Engineer: A tryptophan stands out at this site, amid acidic side chains and lysine-bearing loops. The target is a cupin domain-containing protein from Lactobacillales, possibly just one domain: MAFDFSDRGKKPVVENIVDWTKANENFRTTVWTGEKLQMTLMTIEPDDEMGLEVHKGIDQLYVIVSGNGTCQVGPAKDNFEVETEISEFSAVFVPANMWHNIINKGSEPLKMYTLYSDTDHLPGTVHKTREEAENDPNEQH

The starting nanobody, numbered sequentially rather than by an antibody scheme, is: QVQLVESGGGLVQAEGSLRLSCLVSGDDVILGGIGWYRQAPGKQREFVARIFTDGSIKYADSVRGRFTISKDNSKKTLYLQMGSLQPEDTAVYYCRLNFMGIYWGQGTQVTVSS

Analyst: Every structure and outcome here comes from computational prediction, not measurement.

Engineer: What does p.Asp54Ser do? This CDR2 aspartate forms a salt bridge with target Lys105 and packs on Ile103, but sits near the like-charged Glu83.

Analyst: It scores below the starting design, with no reliable pose. Serine may be too short to maintain the packing.

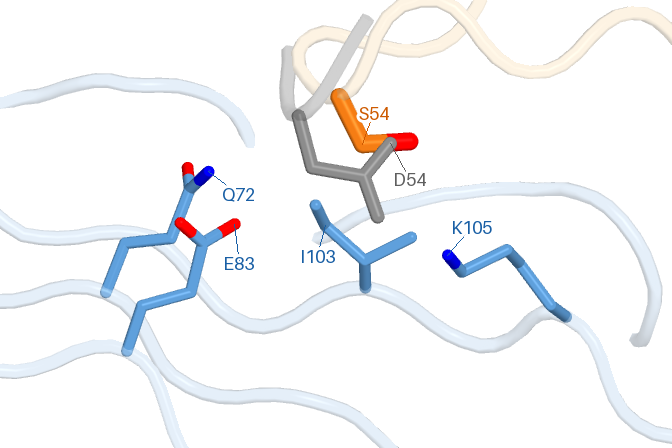
Binder p.Asp54Ser, old side chain gray and new orange, with target Glu83, Ile103 and Lys105 in blue. Throughout, dashed lines are the polar contacts of just the one model drawn; some don't hold up in repeat predictions, and the text doesn't count them.

Engineer: And p.Asp54Phe/p.Ile102Ala? Binder Ile102, in CDR3, rests against target Arg130.

Analyst: That is a large predicted loss. The pose is uncertain, and neither mutation can be singled out.

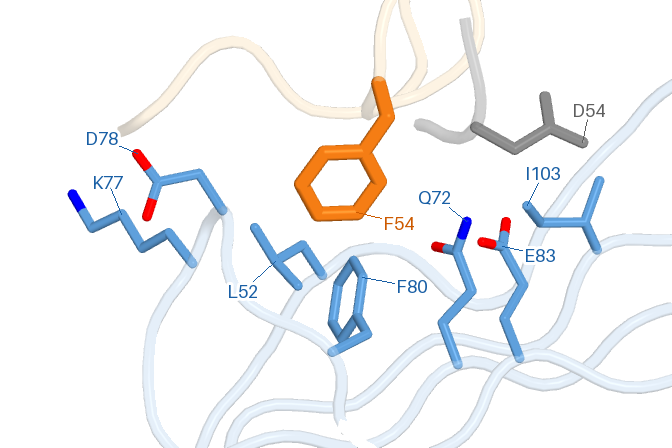
Binder p.Asp54Phe with target Gln72, Glu83 and Ile103.

Engineer: Take p.Phe52Arg/p.Arg96Lys/p.Ile102Asn. In CDR2, Phe52 lies against target Asp47, Asp48, Ile103 and Lys105. In CDR3, Arg96 and Ile102 neighbor target Arg130.

Analyst: The mutant is a far poorer predicted binder, without a dependable pose. Losing the ring's broad packing surface may contribute.

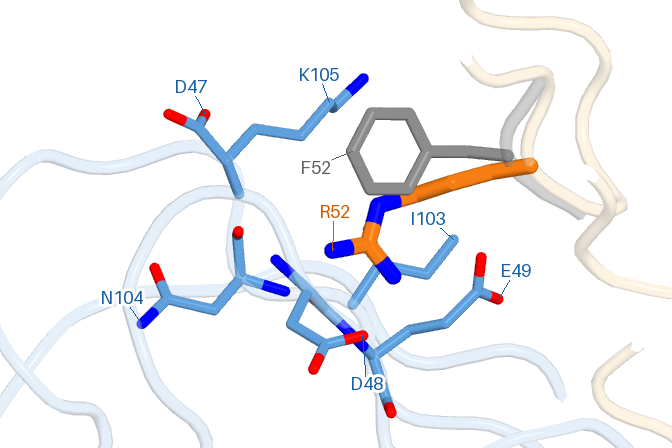
Binder p.Phe52Arg, laid onto the earlier pose, with target Asp47, Asp48 and Ile103.

Engineer: What about p.Thr53Ser/p.Met100Gly? CDR2's Thr53 hydrogen-bonds to target Glu49 and Asn101. CDR3's Met100 pairs backbones with target Leu52 and packs on Glu53, Val54 and Trp99.

Analyst: It scores below the start and has no trustworthy pose. Both mutations remove nonpolar surface, and glycine may also loosen the loop.

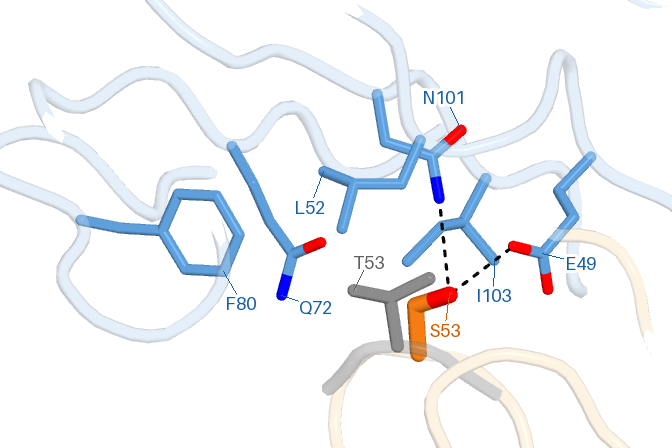
Binder p.Thr53Ser with target Glu49, Gln72 and Asn101.

Engineer: How does p.Ile30Tyr fare? This CDR1 isoleucine touches target Lys77.

Analyst: It is a predicted gain and becomes the current lead. Tyrosine reaches target Leu52 as well as Lys77. The wider packing probably outweighs a lost hydrogen bond from binder Asp28's backbone to Lys77.

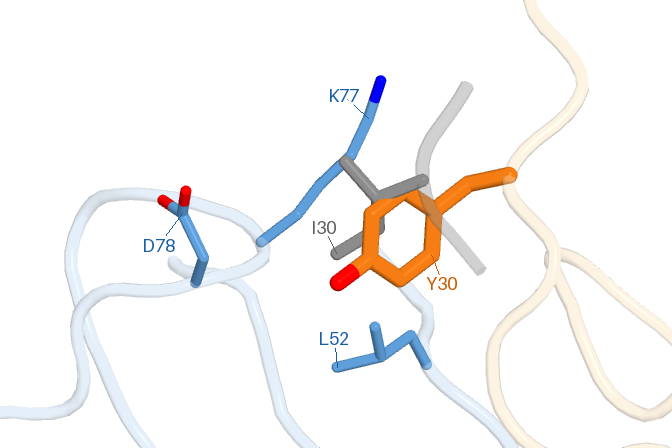
Binder p.Ile30Tyr with target Leu52, Lys77 and Asp78.

Engineer: On that background, p.Phe52Lys/p.Asp54Tyr/p.Tyr103Phe? Binder Phe52 now also touches target Glu49, Asp54 still pairs with target Lys105, and binder Tyr103 has no consistent contact.

Analyst: It scores far below the current lead, with its placement unresolved. Lysine might seem suited to the nearby acids, but it lacks a flat face for packing.

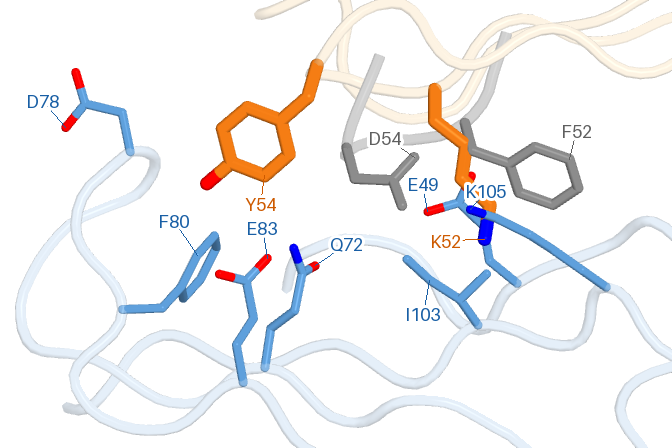
Binder p.Phe52Lys/p.Asp54Tyr, laid onto the earlier pose, with target Glu49, Glu83 and Lys105.

Engineer: Consider p.Phe52His/p.Arg96Asn. Phe52 covers the target's acidic strand, where binder Arg96 now forms a salt bridge with Asp48.

Analyst: A large predicted loss follows, and no clear pose emerges. The smaller, more polar ring and the missing charge could each matter.

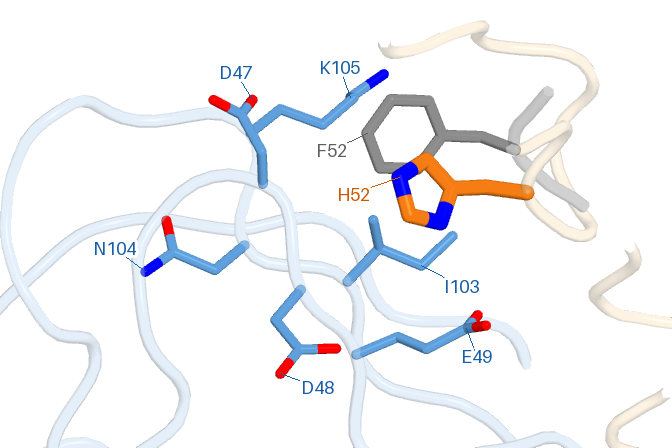
Binder p.Phe52His with target Asp47, Asp48 and Glu49.

Engineer: What of p.Asp54Glu/p.Gly101Gln? Asp54 contacts target Ile103 and Lys105, while CDR3's Gly101 grazes target Glu53.

Analyst: This is a much poorer predicted binder. Glutamate keeps both contacts, and glutamine brushes target Arg130 and Glu134. Binder Arg50 loses its salt bridge to target Glu49, while Arg96 gains one to target Glu131. These mixed changes don't clearly explain the drop.

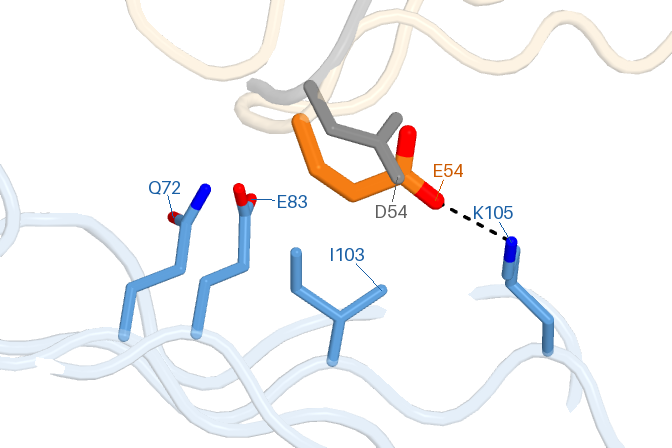
Binder p.Asp54Glu with target Glu83, Ile103 and Lys105.

Engineer: And p.Phe52Ile/p.Thr53Val/p.Met100Leu? Phe52 packs on target Ile103 and the acidic strand, Thr53 bonds to target Glu49 and Asn101, and Met100 lies against target Trp99.

Analyst: It scores far below the current lead, and its pose is unreliable. Valine cannot make threonine's side-chain hydrogen bonds, though any of the three mutations could be responsible.

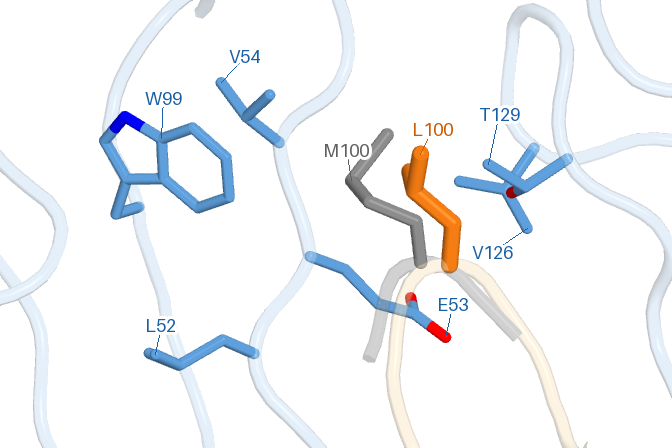
Binder p.Met100Leu, laid onto the earlier pose, with target Leu52, Val54 and Trp99.

Engineer: How about p.Phe52Tyr/p.Arg96Met? Both original residues contact target Asp48, by packing and by charge respectively.

Analyst: The predicted loss is large. Tyrosine hydrogen-bonds to target Asp47's backbone but leaves Asp48 and Lys105, and methionine finds no stable partner. Binder Thr53 trades a hydrogen bond with target Glu49 for one with Gln72. A weaker hold on the acidic strand is a plausible cause.

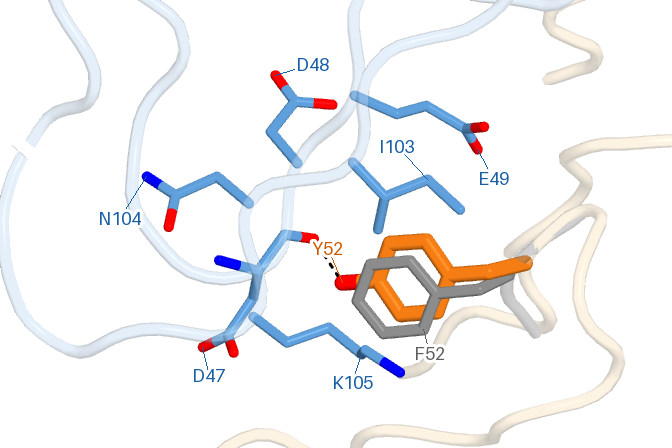
Binder p.Phe52Tyr with target Asp47, Glu49 and Ile103.

Engineer: In CDR1, p.Asp28Tyr/p.Tyr30Asp/p.Gly33Ser? Asp28 skims target Lys77, Tyr30 packs on target Leu52 and Lys77, and Gly33 just reaches target Glu49.

Analyst: That makes a far poorer predicted binder, with no settled pose. Aspartate probably cannot replace the ring's packing, and serine may crowd Glu49.

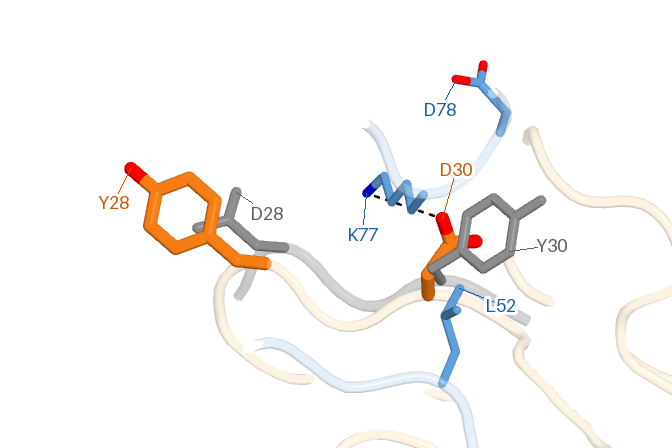
Binder p.Asp28Tyr/p.Tyr30Asp with target Leu52, Lys77 and Asp78.

Engineer: Then p.Tyr30Phe/p.Gly33His/p.Ser56Gly? Tyr30 and Gly33 sit as before, and CDR2's Ser56 hydrogen-bonds to target Lys105.

Analyst: It scores far below the current lead and cannot be placed with confidence. Histidine's bulk beside target Glu49 is one suspect.

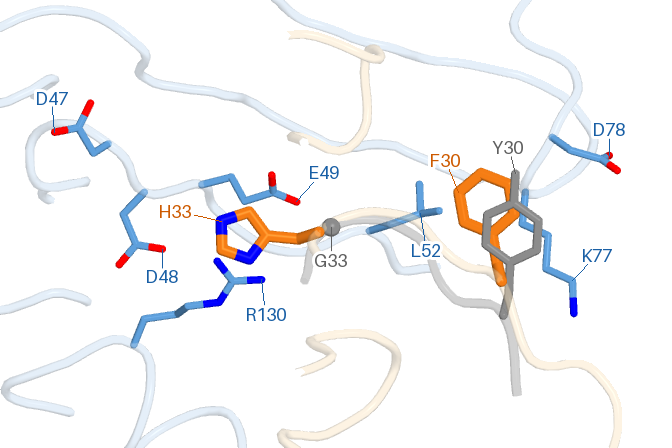
Binder p.Tyr30Phe/p.Gly33His with target Glu49, Leu52 and Lys77.

Engineer: What does p.Phe99Gln do? This CDR3 ring packs on target Leu52, Lys77 and Trp99.

Analyst: Predicted binding is essentially unchanged, so the current lead stays. Glutamine gives up Trp99 but keeps Leu52 and hydrogen-bonds to Lys77, which may compensate.

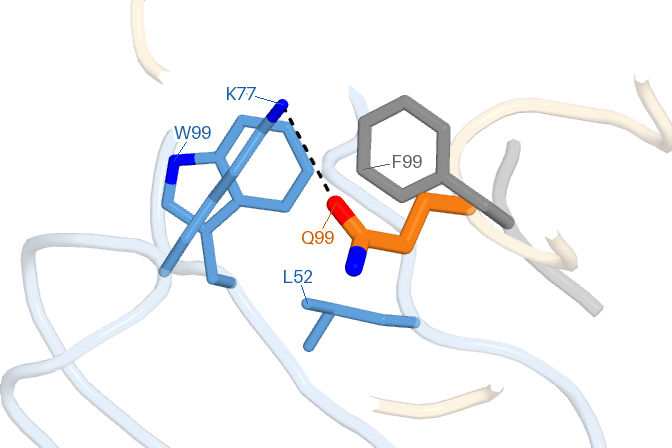
Binder p.Phe99Gln with target Leu52, Lys77 and Trp99.

Engineer: And p.Ser56Trp/p.Ile102Arg? Ser56 bonds to target Lys105, and Ile102 now rests on target Phe27.

Analyst: The pair brings a large predicted gain and becomes the current lead. Tryptophan covers target Ile103 and Lys105, while binder Phe52 loses its Lys105 contact. Arginine keeps Phe27, hydrogen-bonds to target Glu49's backbone and packs on Glu134 and Arg130, despite the latter's like charge. Both plausibly extend the interface, but their shares cannot be separated.

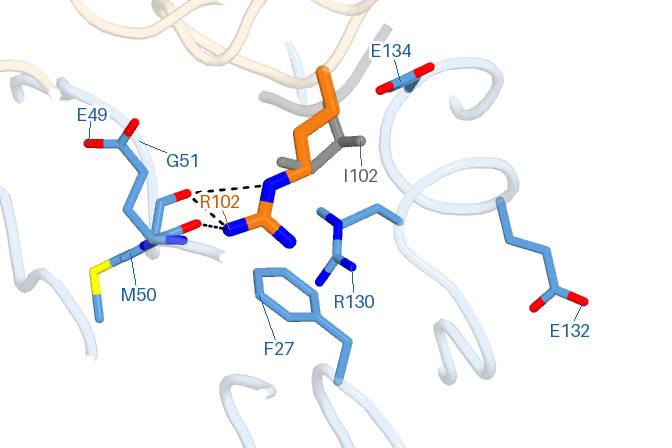
Binder p.Ile102Arg with target Phe27, Glu49, Arg130 and Glu134.

Engineer: From there, p.Gly33Ala? The glycine makes only glancing contact with target Glu49.

Analyst: It is a much poorer predicted binder. Alanine packs on Glu49, but binder Asn98 loses that contact, and binder Asp54 and Trp56 leave target Ile103. Even a methyl group seems to wedge the surfaces apart, consistent with the serine and histidine mutants.

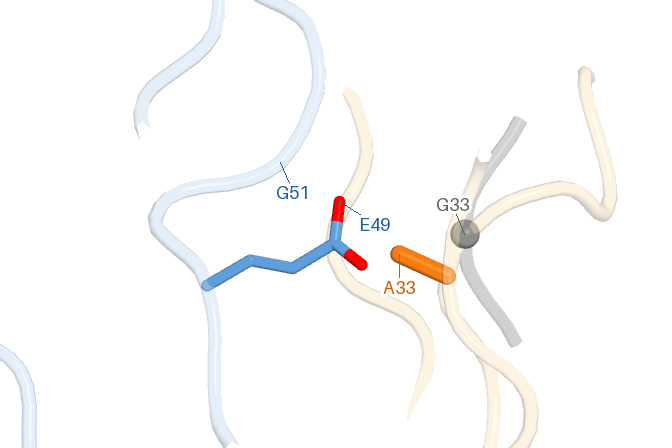
Binder p.Gly33Ala with target Glu49 and Gly51.

Engineer: What about p.Tyr30Trp/p.Asp54Asn/p.Lys58Ser? Tyr30 touches target Leu52, Lys77 and Asp78. Asp54 sits between target Lys105 and Glu83, and CDR2's Lys58 forms a salt bridge with target Asp47.

Analyst: It scores above the current lead and replaces it. The pose shifts, and tryptophan keeps Leu52 and Lys77. Asparagine hydrogen-bonds to Glu83, and serine to Asp47 and Lys105. Binder Ile57's backbone also bonds to Lys105, though Thr53 loses target Asn101. Relieving repulsion from Glu83 may help offset the two lost salt bridges, but no mutation is isolated.

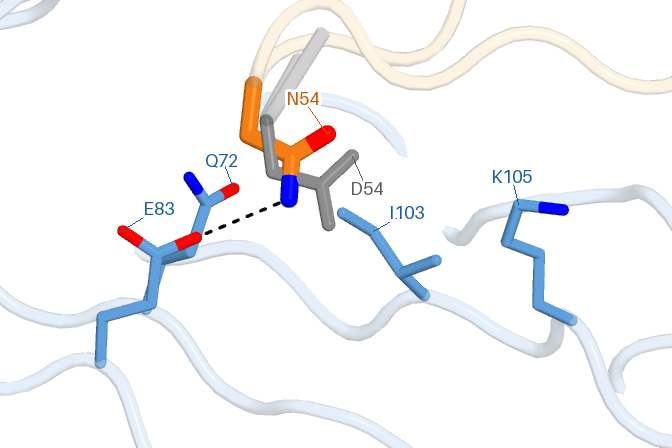
Binder p.Asp54Asn with target Glu83, Ile103 and Lys105.

Engineer: Which design is best overall?

Analyst: That one, carrying p.Ile30Trp/p.Asp54Asn/p.Ser56Trp/p.Lys58Ser/p.Ile102Arg. It is a far better predicted binder than the start, with a confidently modelled interface: QVQLVESGGGLVQAEGSLRLSCLVSGDDVWLGGIGWYRQAPGKQREFVARIFTNGWISYADSVRGRFTISKDNSKKTLYLQMGSLQPEDTAVYYCRLNFMGRYWGQGTQVTVSS

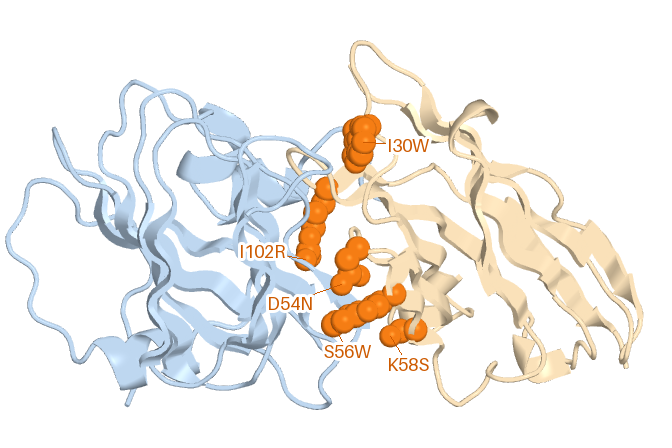
The final complex, target pale blue and binder pale orange, with side chains that differ from the start as orange spheres.

Engineer: So what does this target want?

Analyst: The predictions favor meeting its acidic strand, Asp47 to Glu49, with binder arginines at 50, 96 and 102, phenylalanine at 52 and threonine's hydroxyl at 53. They favor an aromatic ring at binder position 30 against target Leu52 and Lys77, and Met100 against target Val54 and Trp99. Position 99 accepts phenylalanine or glutamine. Around target Glu83, Ile103 and Lys105, the best design uses binder Trp56 flanked by neutral hydrogen-bonding residues, Asn54 and Ser58.

They disfavor adding a side chain at binder Gly33 or shortening position 54 to serine. Every mutant replacing binder Phe52, Thr53, Arg96 or Met100 also scores lower, though always with other mutations present.